A Minibinder for MraZ, Mutation by Mutation

A methionine, flexible and nonpolar, juts from a helix at the center of this binding site, with other hydrophobic side chains beside it and charged ones around the rim. It belongs to the target, the transcriptional regulator MraZ from Nitrospiraceae, or possibly one domain of it. Every structure and binding effect described here is computed, and none is measured.

Target sequence: MFAGQYYCKIDEKGRFVVPSPIREEIETRGNNLMFLKGQDMPVSAYTNPEWVNILEKAKQSLDEDQRRLFMYHMVSEASGSEMDKAGRILIPGRLRKLIPVDEDQEVVVVGMFHRLEVWNPSEWRRFVHKNEETFEHNMGKIQSLL

Starting binder: DDEEERLVKVLADFARDEVDFFVKKHGWPALKKALEKSPFAGIVESPDSEEDLASALAAFFREALSSSGEPHLQRLFSEFYRVLSGFSRQ

The 90-residue binder meets the target with two helices. Its first helix runs from the target's Pro49, past Leu55 and Lys59, to Arg68. Its fifth helix crosses the target's Met34, Val75 and Ser76, and both reach the central methionine, Met71. Each trial mutates the parent sequence, meaning the best design so far, and is judged against it.

The first trial puts alanine in place of Leu11 and asparagine in place of Asp13. As far as binding the target goes, the pair is predicted to be severely detrimental. No reliable binding mode emerges. In the parent sequence, these first-helix residues lie by the target's Leu55 and Lys59, respectively. Alanine removes hydrophobic bulk and asparagine removes a negative charge near a lysine, so either could be responsible.

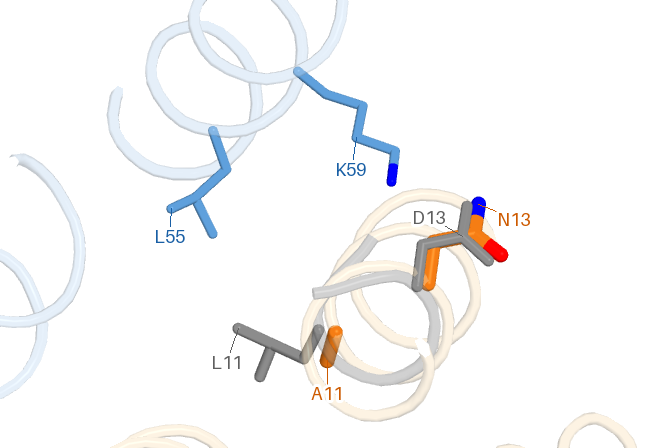
Ala11 and Asn13 with target Leu55 and Lys59; close-ups show old side chains in gray, new ones in orange and target residues in blue. In every panel, a dashed line is a polar contact in that particular model; the text goes by what most predictions agree on, which may be fewer bonds.

On the fifth helix, the next trial has phenylalanine in place of Tyr81 and asparagine in place of Ser85. The predicted effect on binding is negative. The new ring keeps tyrosine's contacts with the target's Met71 and Tyr72 and adds Ser76, while Asn85 only grazes Tyr72, where serine rested. These small shifts offer no clear explanation.

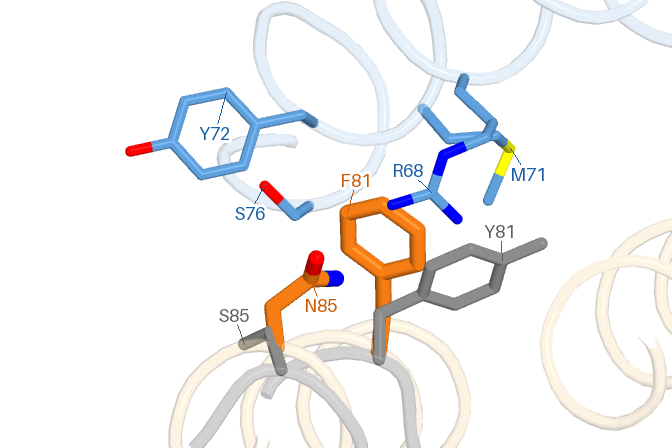
Phe81 and Asn85 with target Arg68, Met71, Tyr72 and Ser76.

Swap in arginine for Val10 and tyrosine for Glu70, and the design ends up a weaker binder in the prediction. Its whole pose shifts. Valine sat against the target's Leu55 and Glu56, but Arg10 takes over the contacts with Val52, Asn53 and Glu56 that the binder's Arg6 now loses. Tyr70 spreads toward the target's Gly30, Asn32 and Glu82, giving up glutamate's hydrogen bond to Asn48. The new contacts seem largely to displace existing ones.

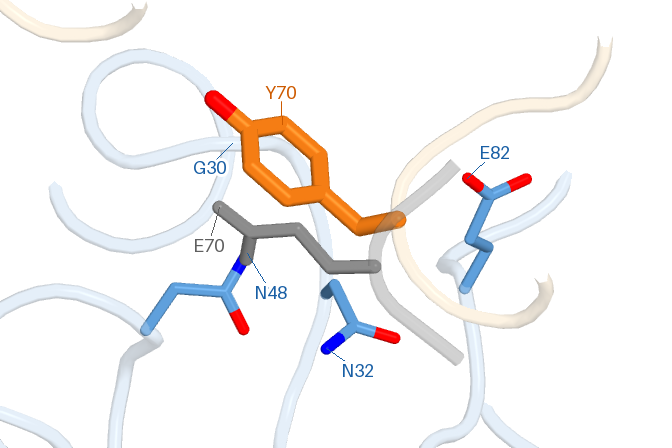
Tyrosine in place of Glu70, with target Gly30, Asn32, Asn48 and Glu82.

The short version for glutamate in place of Phe14 plus tyrosine in place of Pro71: binding is expected to be far worse. The complex cannot be modelled with confidence. Phe14 had nestled among the target's Leu55, Phe70 and Met71, where a carboxylate would probably be costly to bury. Pro71 had rested on the target's Asn32, Gly80 and Glu82, and a bulky replacement may also contribute.

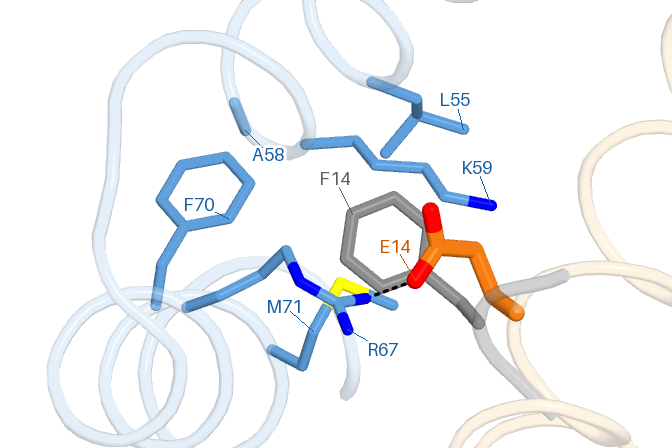
Glutamate in place of Phe14, with target Leu55, Ala58, Lys59, Arg67, Phe70 and Met71.

With phenylalanine in place of Tyr81, this time alone, the binder appears to match the parent sequence in predicted binding. The ring again touches the target's Met71, Tyr72 and Ser76, so the hydroxyl looks dispensable. That points to Asn85, alone or in combination, as the problem in the earlier pair. A tie leaves the parent sequence unchanged.

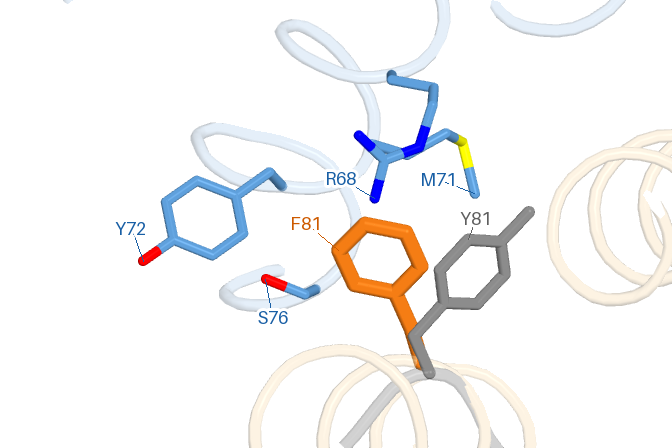
Phenylalanine in place of Tyr81, with target Arg68, Met71, Tyr72 and Ser76.

Carrying aspartate in place of Phe21 and arginine in place of Pro71, the binder forms a weaker modelled interaction than the parent sequence. Phe21 lay against the target's Arg68. Aspartate makes salt bridges to Arg67 and Arg68, but also approaches the like-charged Glu64. Arg71 only brushes the target's Gly80 and Glu82, and the binder's Gln74 loses its hydrogen bond to the target's Val75 backbone. New salt bridges, evidently, do not guarantee a net gain.

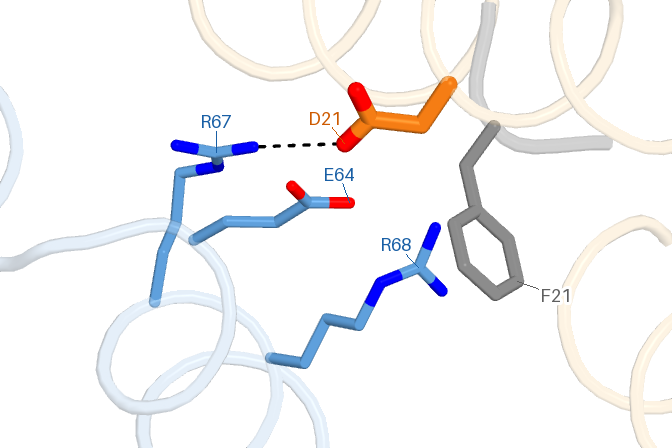
Aspartate in place of Phe21, with target Glu64, Arg67 and Arg68.

For binding the target, tyrosine in place of Phe14 is computed to be about neutral. The ring stays against the target's Leu55, Lys59 and Met71, and its hydroxyl finds backbone hydrogen bonds at Leu55 and Lys59. Contact with the target's Phe70 goes, as does the salt bridge from the binder's Asp17 to Arg67. Gains and losses plausibly cancel.

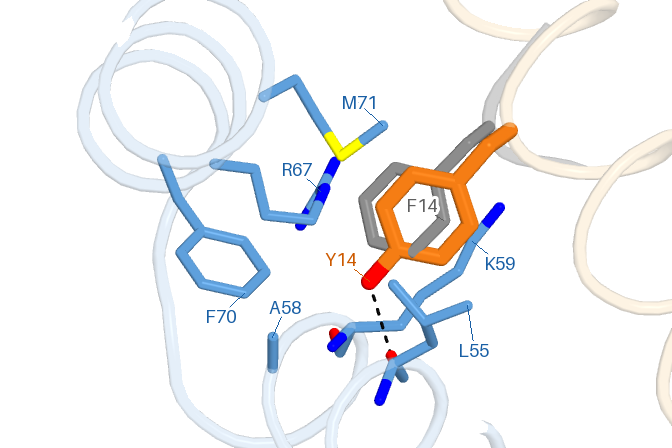
Tyrosine in place of Phe14, with target Leu55, Ala58, Lys59, Arg67, Phe70 and Met71.

The effect of glutamate in place of Asp13 and alanine in place of Phe21 on predicted binding is negative. Glu13 keeps the charge but has little contact with the target's Lys59, and Ala21 no longer reaches Arg68, merely skimming Glu64. An aromatic ring can cover a broad stretch of an arginine side chain, so its loss may matter, though the mutations are not separated.

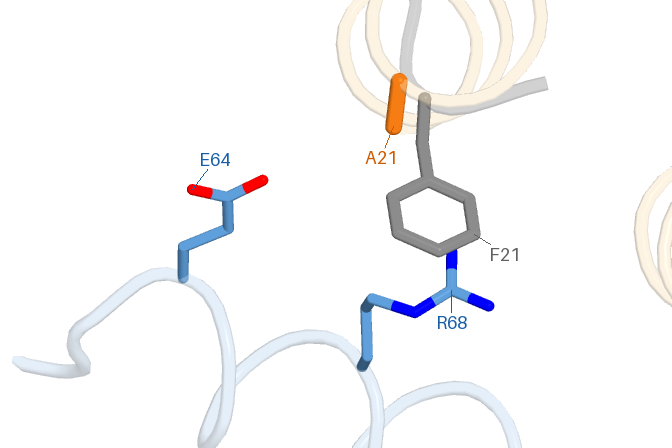
Alanine in place of Phe21, with target Glu64 and Arg68.

Swap in glycine for Arg6, again with glutamate for Asp13, and predicted binding ends up far weaker. No dependable pose is found. Arg6 had leaned on the target's Val52, hydrogen bonded to Asn53 and paired with Glu56. Glycine offers none of this and tends to destabilize helices. Since Glu13 also appeared in a milder loss, Gly6 is the likelier culprit.

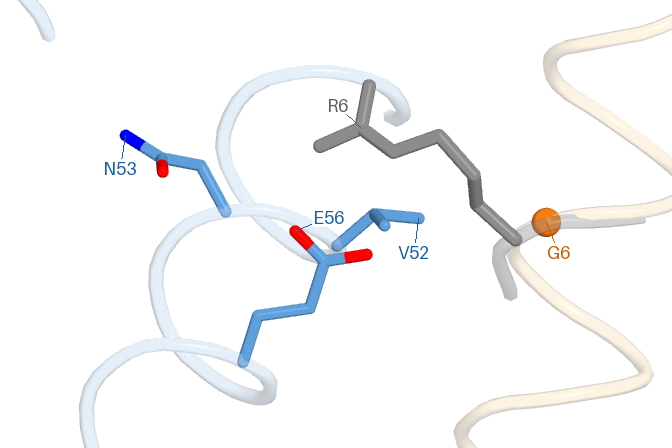
Glycine in place of Arg6, with target Val52, Asn53 and Glu56.

The short version for alanine in place of Pro71 and glycine in place of Ser85: likely no change in computed binding. Ala71 keeps the target's Gly80 but lets go of Asn32 and Glu82, and Gly85 hardly meets Tyr72. These peripheral contacts seem to count for little, which suggests that Asn85 did harm through something other than lost contact.

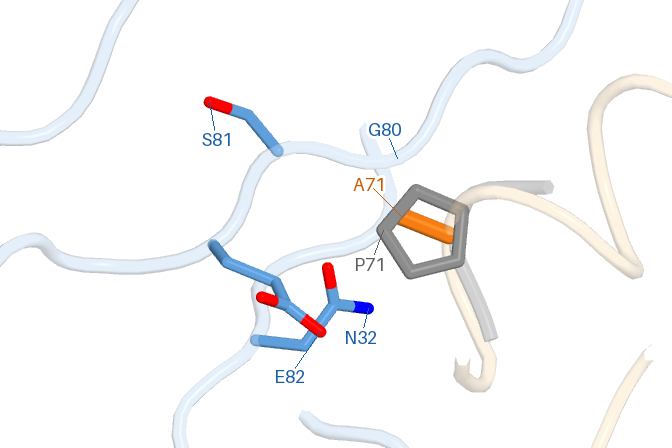
Alanine in place of Pro71, with target Asn32, Gly80, Ser81 and Glu82.

With threonine in place of Glu18, the binder is predicted to underperform the parent sequence by a wide margin. Its placement on the target becomes uncertain. From the first helix, Glu18 had formed a salt bridge with the target's Arg68 and a hydrogen bond with Tyr72. Short, uncharged threonine presumably cannot do the same, and as the only mutation it accounts for the loss.

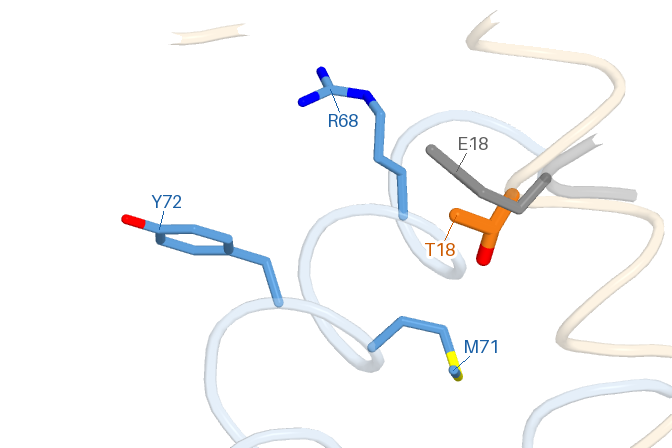
Threonine in place of Glu18, with target Arg68, Met71 and Tyr72.

Carrying isoleucine in place of Tyr81, the binder is expected to interact with the target more strongly than the parent sequence does. Isoleucine keeps the target's Met71 and trades Tyr72 for Ser76. The binder's Glu18 now also touches Met71 and its Gln74 gains a hydrogen bond to the target's Ala78 backbone, though Phe14 loses Ala58 and Arg67. Since phenylalanine was neutral here, a compact aliphatic shape may let the helices settle better around the methionine. This design becomes the parent sequence.

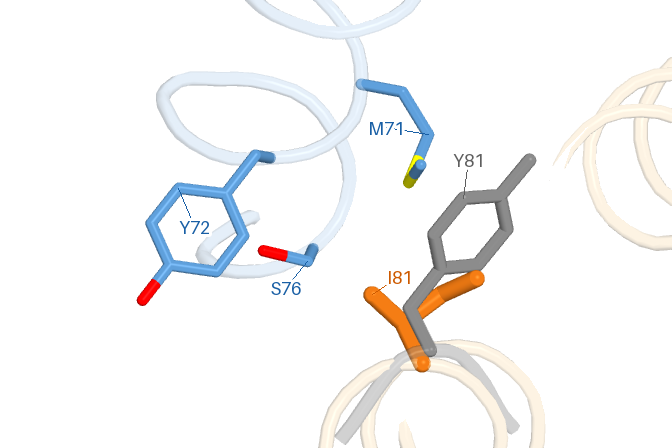
Isoleucine in place of Tyr81, with target Met71, Tyr72 and Ser76.

As far as binding goes, histidine in place of Arg6 with threonine in place of Leu11 is computed to be highly detrimental. No convincing complex forms. Histidine is shorter than arginine and mostly uncharged, a poor partner for the target's Glu56, while threonine offers less nonpolar surface to its Leu55. Both positions have figured in large losses before, always alongside another mutation.

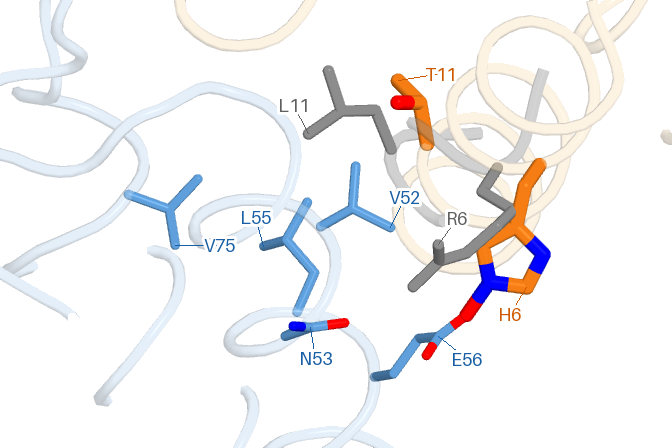
His6 and Thr11 with target Val52, Asn53, Leu55, Glu56 and Val75.

The effect of alanine in place of Leu11 and aspartate in place of Glu18 on modelled binding is strongly negative. The pose is again unresolved. Aspartate keeps the charge that paired with the target's Arg68 but is one carbon shorter, so reach may matter. Ala11, however, has accompanied a large loss before, and removing the leucine beside the target's Leu55 might suffice.

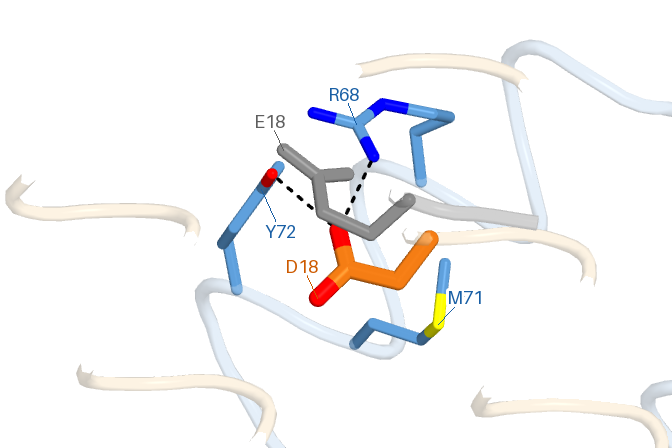
Aspartate in place of Glu18, with target Arg68, Met71 and Tyr72.

Swap in glutamine for Phe21 and methionine for Gln74, and the design ends up a weaker predicted binder. Gln21 leaves the target's Arg68 to hydrogen bond with Glu64. Met74 touches the target's Met34 and Trp51, but its side chain cannot make glutamine's hydrogen bonds to the backbone of Val75 and Ala78. The neighboring Ser78 and Ile81 also lose interactions with the target's Ser76. Either mutation could explain the decline.

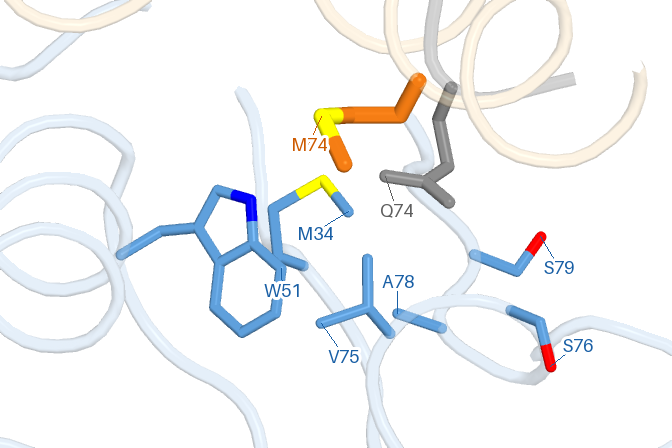
Methionine in place of Gln74, with target Met34, Trp51, Val75, Ser76, Ala78 and Ser79.

The short version for arginine in place of Phe14 and leucine in place of Phe77: likely much worse binding, by prediction. No trustworthy arrangement appears. Both rings flanked the target's Met71, with Phe77 also covering Val75. A positive charge at position 14 probably suits this greasy patch no better than a negative one, although the smaller leucine may share the blame.

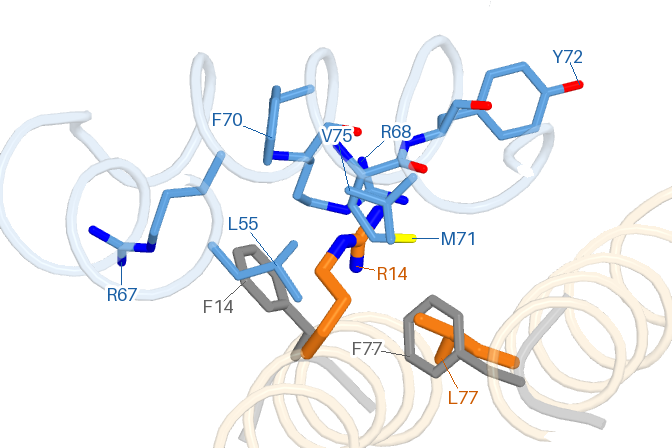
Arg14 and Leu77 laid onto the parent sequence's pose, with target Leu55, Arg67, Arg68, Phe70, Met71, Tyr72 and Val75.

With proline in place of Glu70 and asparagine in place of Ser78, the binder is predicted to outbind the parent sequence by a large margin. Pro70 rests on the target's Asn48 without glutamate's hydrogen bond. Asn78 keeps serine's bond to the target's Ser76 backbone and adds one to Ala78, while the binder's Gln74 exchanges its Ala78 bond for one to Trp51. Asparagine may complete a better polar network, and proline may stiffen the start of the fifth helix. The credit cannot be divided, and both enter the parent sequence.

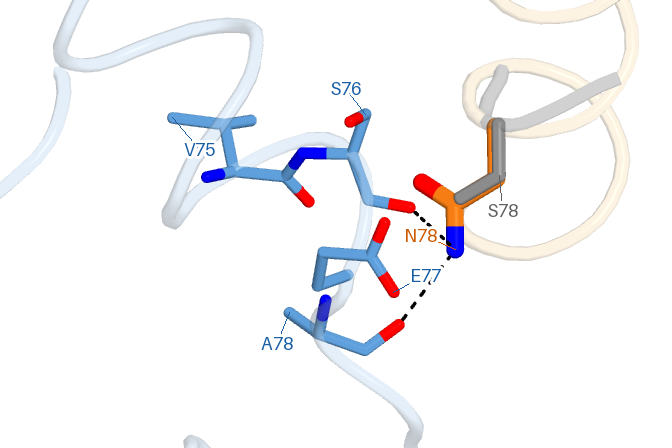
Asparagine in place of Ser78, with target Val75, Ser76, Glu77 and Ala78.

Carrying threonine in place of Glu3 and valine in place of Leu31, the binder forms a stronger computed interaction than the parent sequence. Thr3, near the start of the first helix, keeps the target's Pro49 and adds Asn48. Position 31, in the second helix, has no consistent target contact before or after, and the binder's Asp17 loses its salt bridge to the target's Arg67. The contacts do not fully explain the gain. Both mutations are kept.

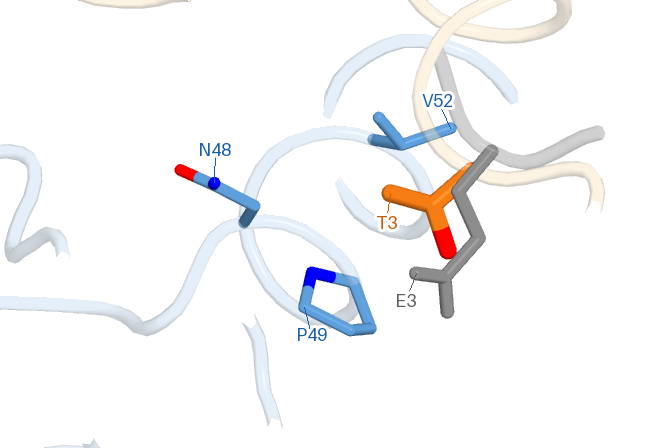
Threonine in place of Glu3, with target Asn48, Pro49 and Val52.

The best design overall thus carries Thr3, Val31, Pro70, Asn78 and Ile81. It is predicted to bind far better than the starting binder, with a confidently modelled interface.

Final binder: DDTEERLVKVLADFARDEVDFFVKKHGWPAVKKALEKSPFAGIVESPDSEEDLASALAAFFREALSSSGPPHLQRLFNEFIRVLSGFSRQ

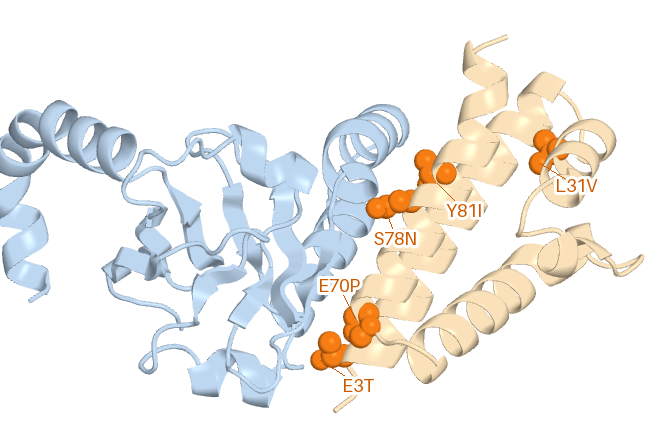
The whole final complex, with the target pale blue, the binder pale orange and side chains that differ from the start as orange spheres.

The predictions favor a hydrophobic center around the target's Met71, Leu55 and Val75. On the binder, that means an aromatic ring at position 14 and isoleucine rather than a ring at 81, with Leu11 and Phe77 retained, though neither was mutated alone. Around this center they favor long charged side chains: Glu18 for the target's Arg68 and Tyr72, the best isolated case, and Arg6 for its Asn53 and Glu56. They also favor Phe21 against the target's Arg68, Gln74 and Asn78 bonding to the target's backbone from Val75 to Ala78, and compact Thr3 and Pro70 beside its Asn48, all on evidence from paired mutations.

Small residues appear to be tolerated at binder positions 71 and 85. What the predictions discourage is charge at position 14, shorter side chains at 6, 11 and 18, and new polar contacts that come at the expense of existing ones.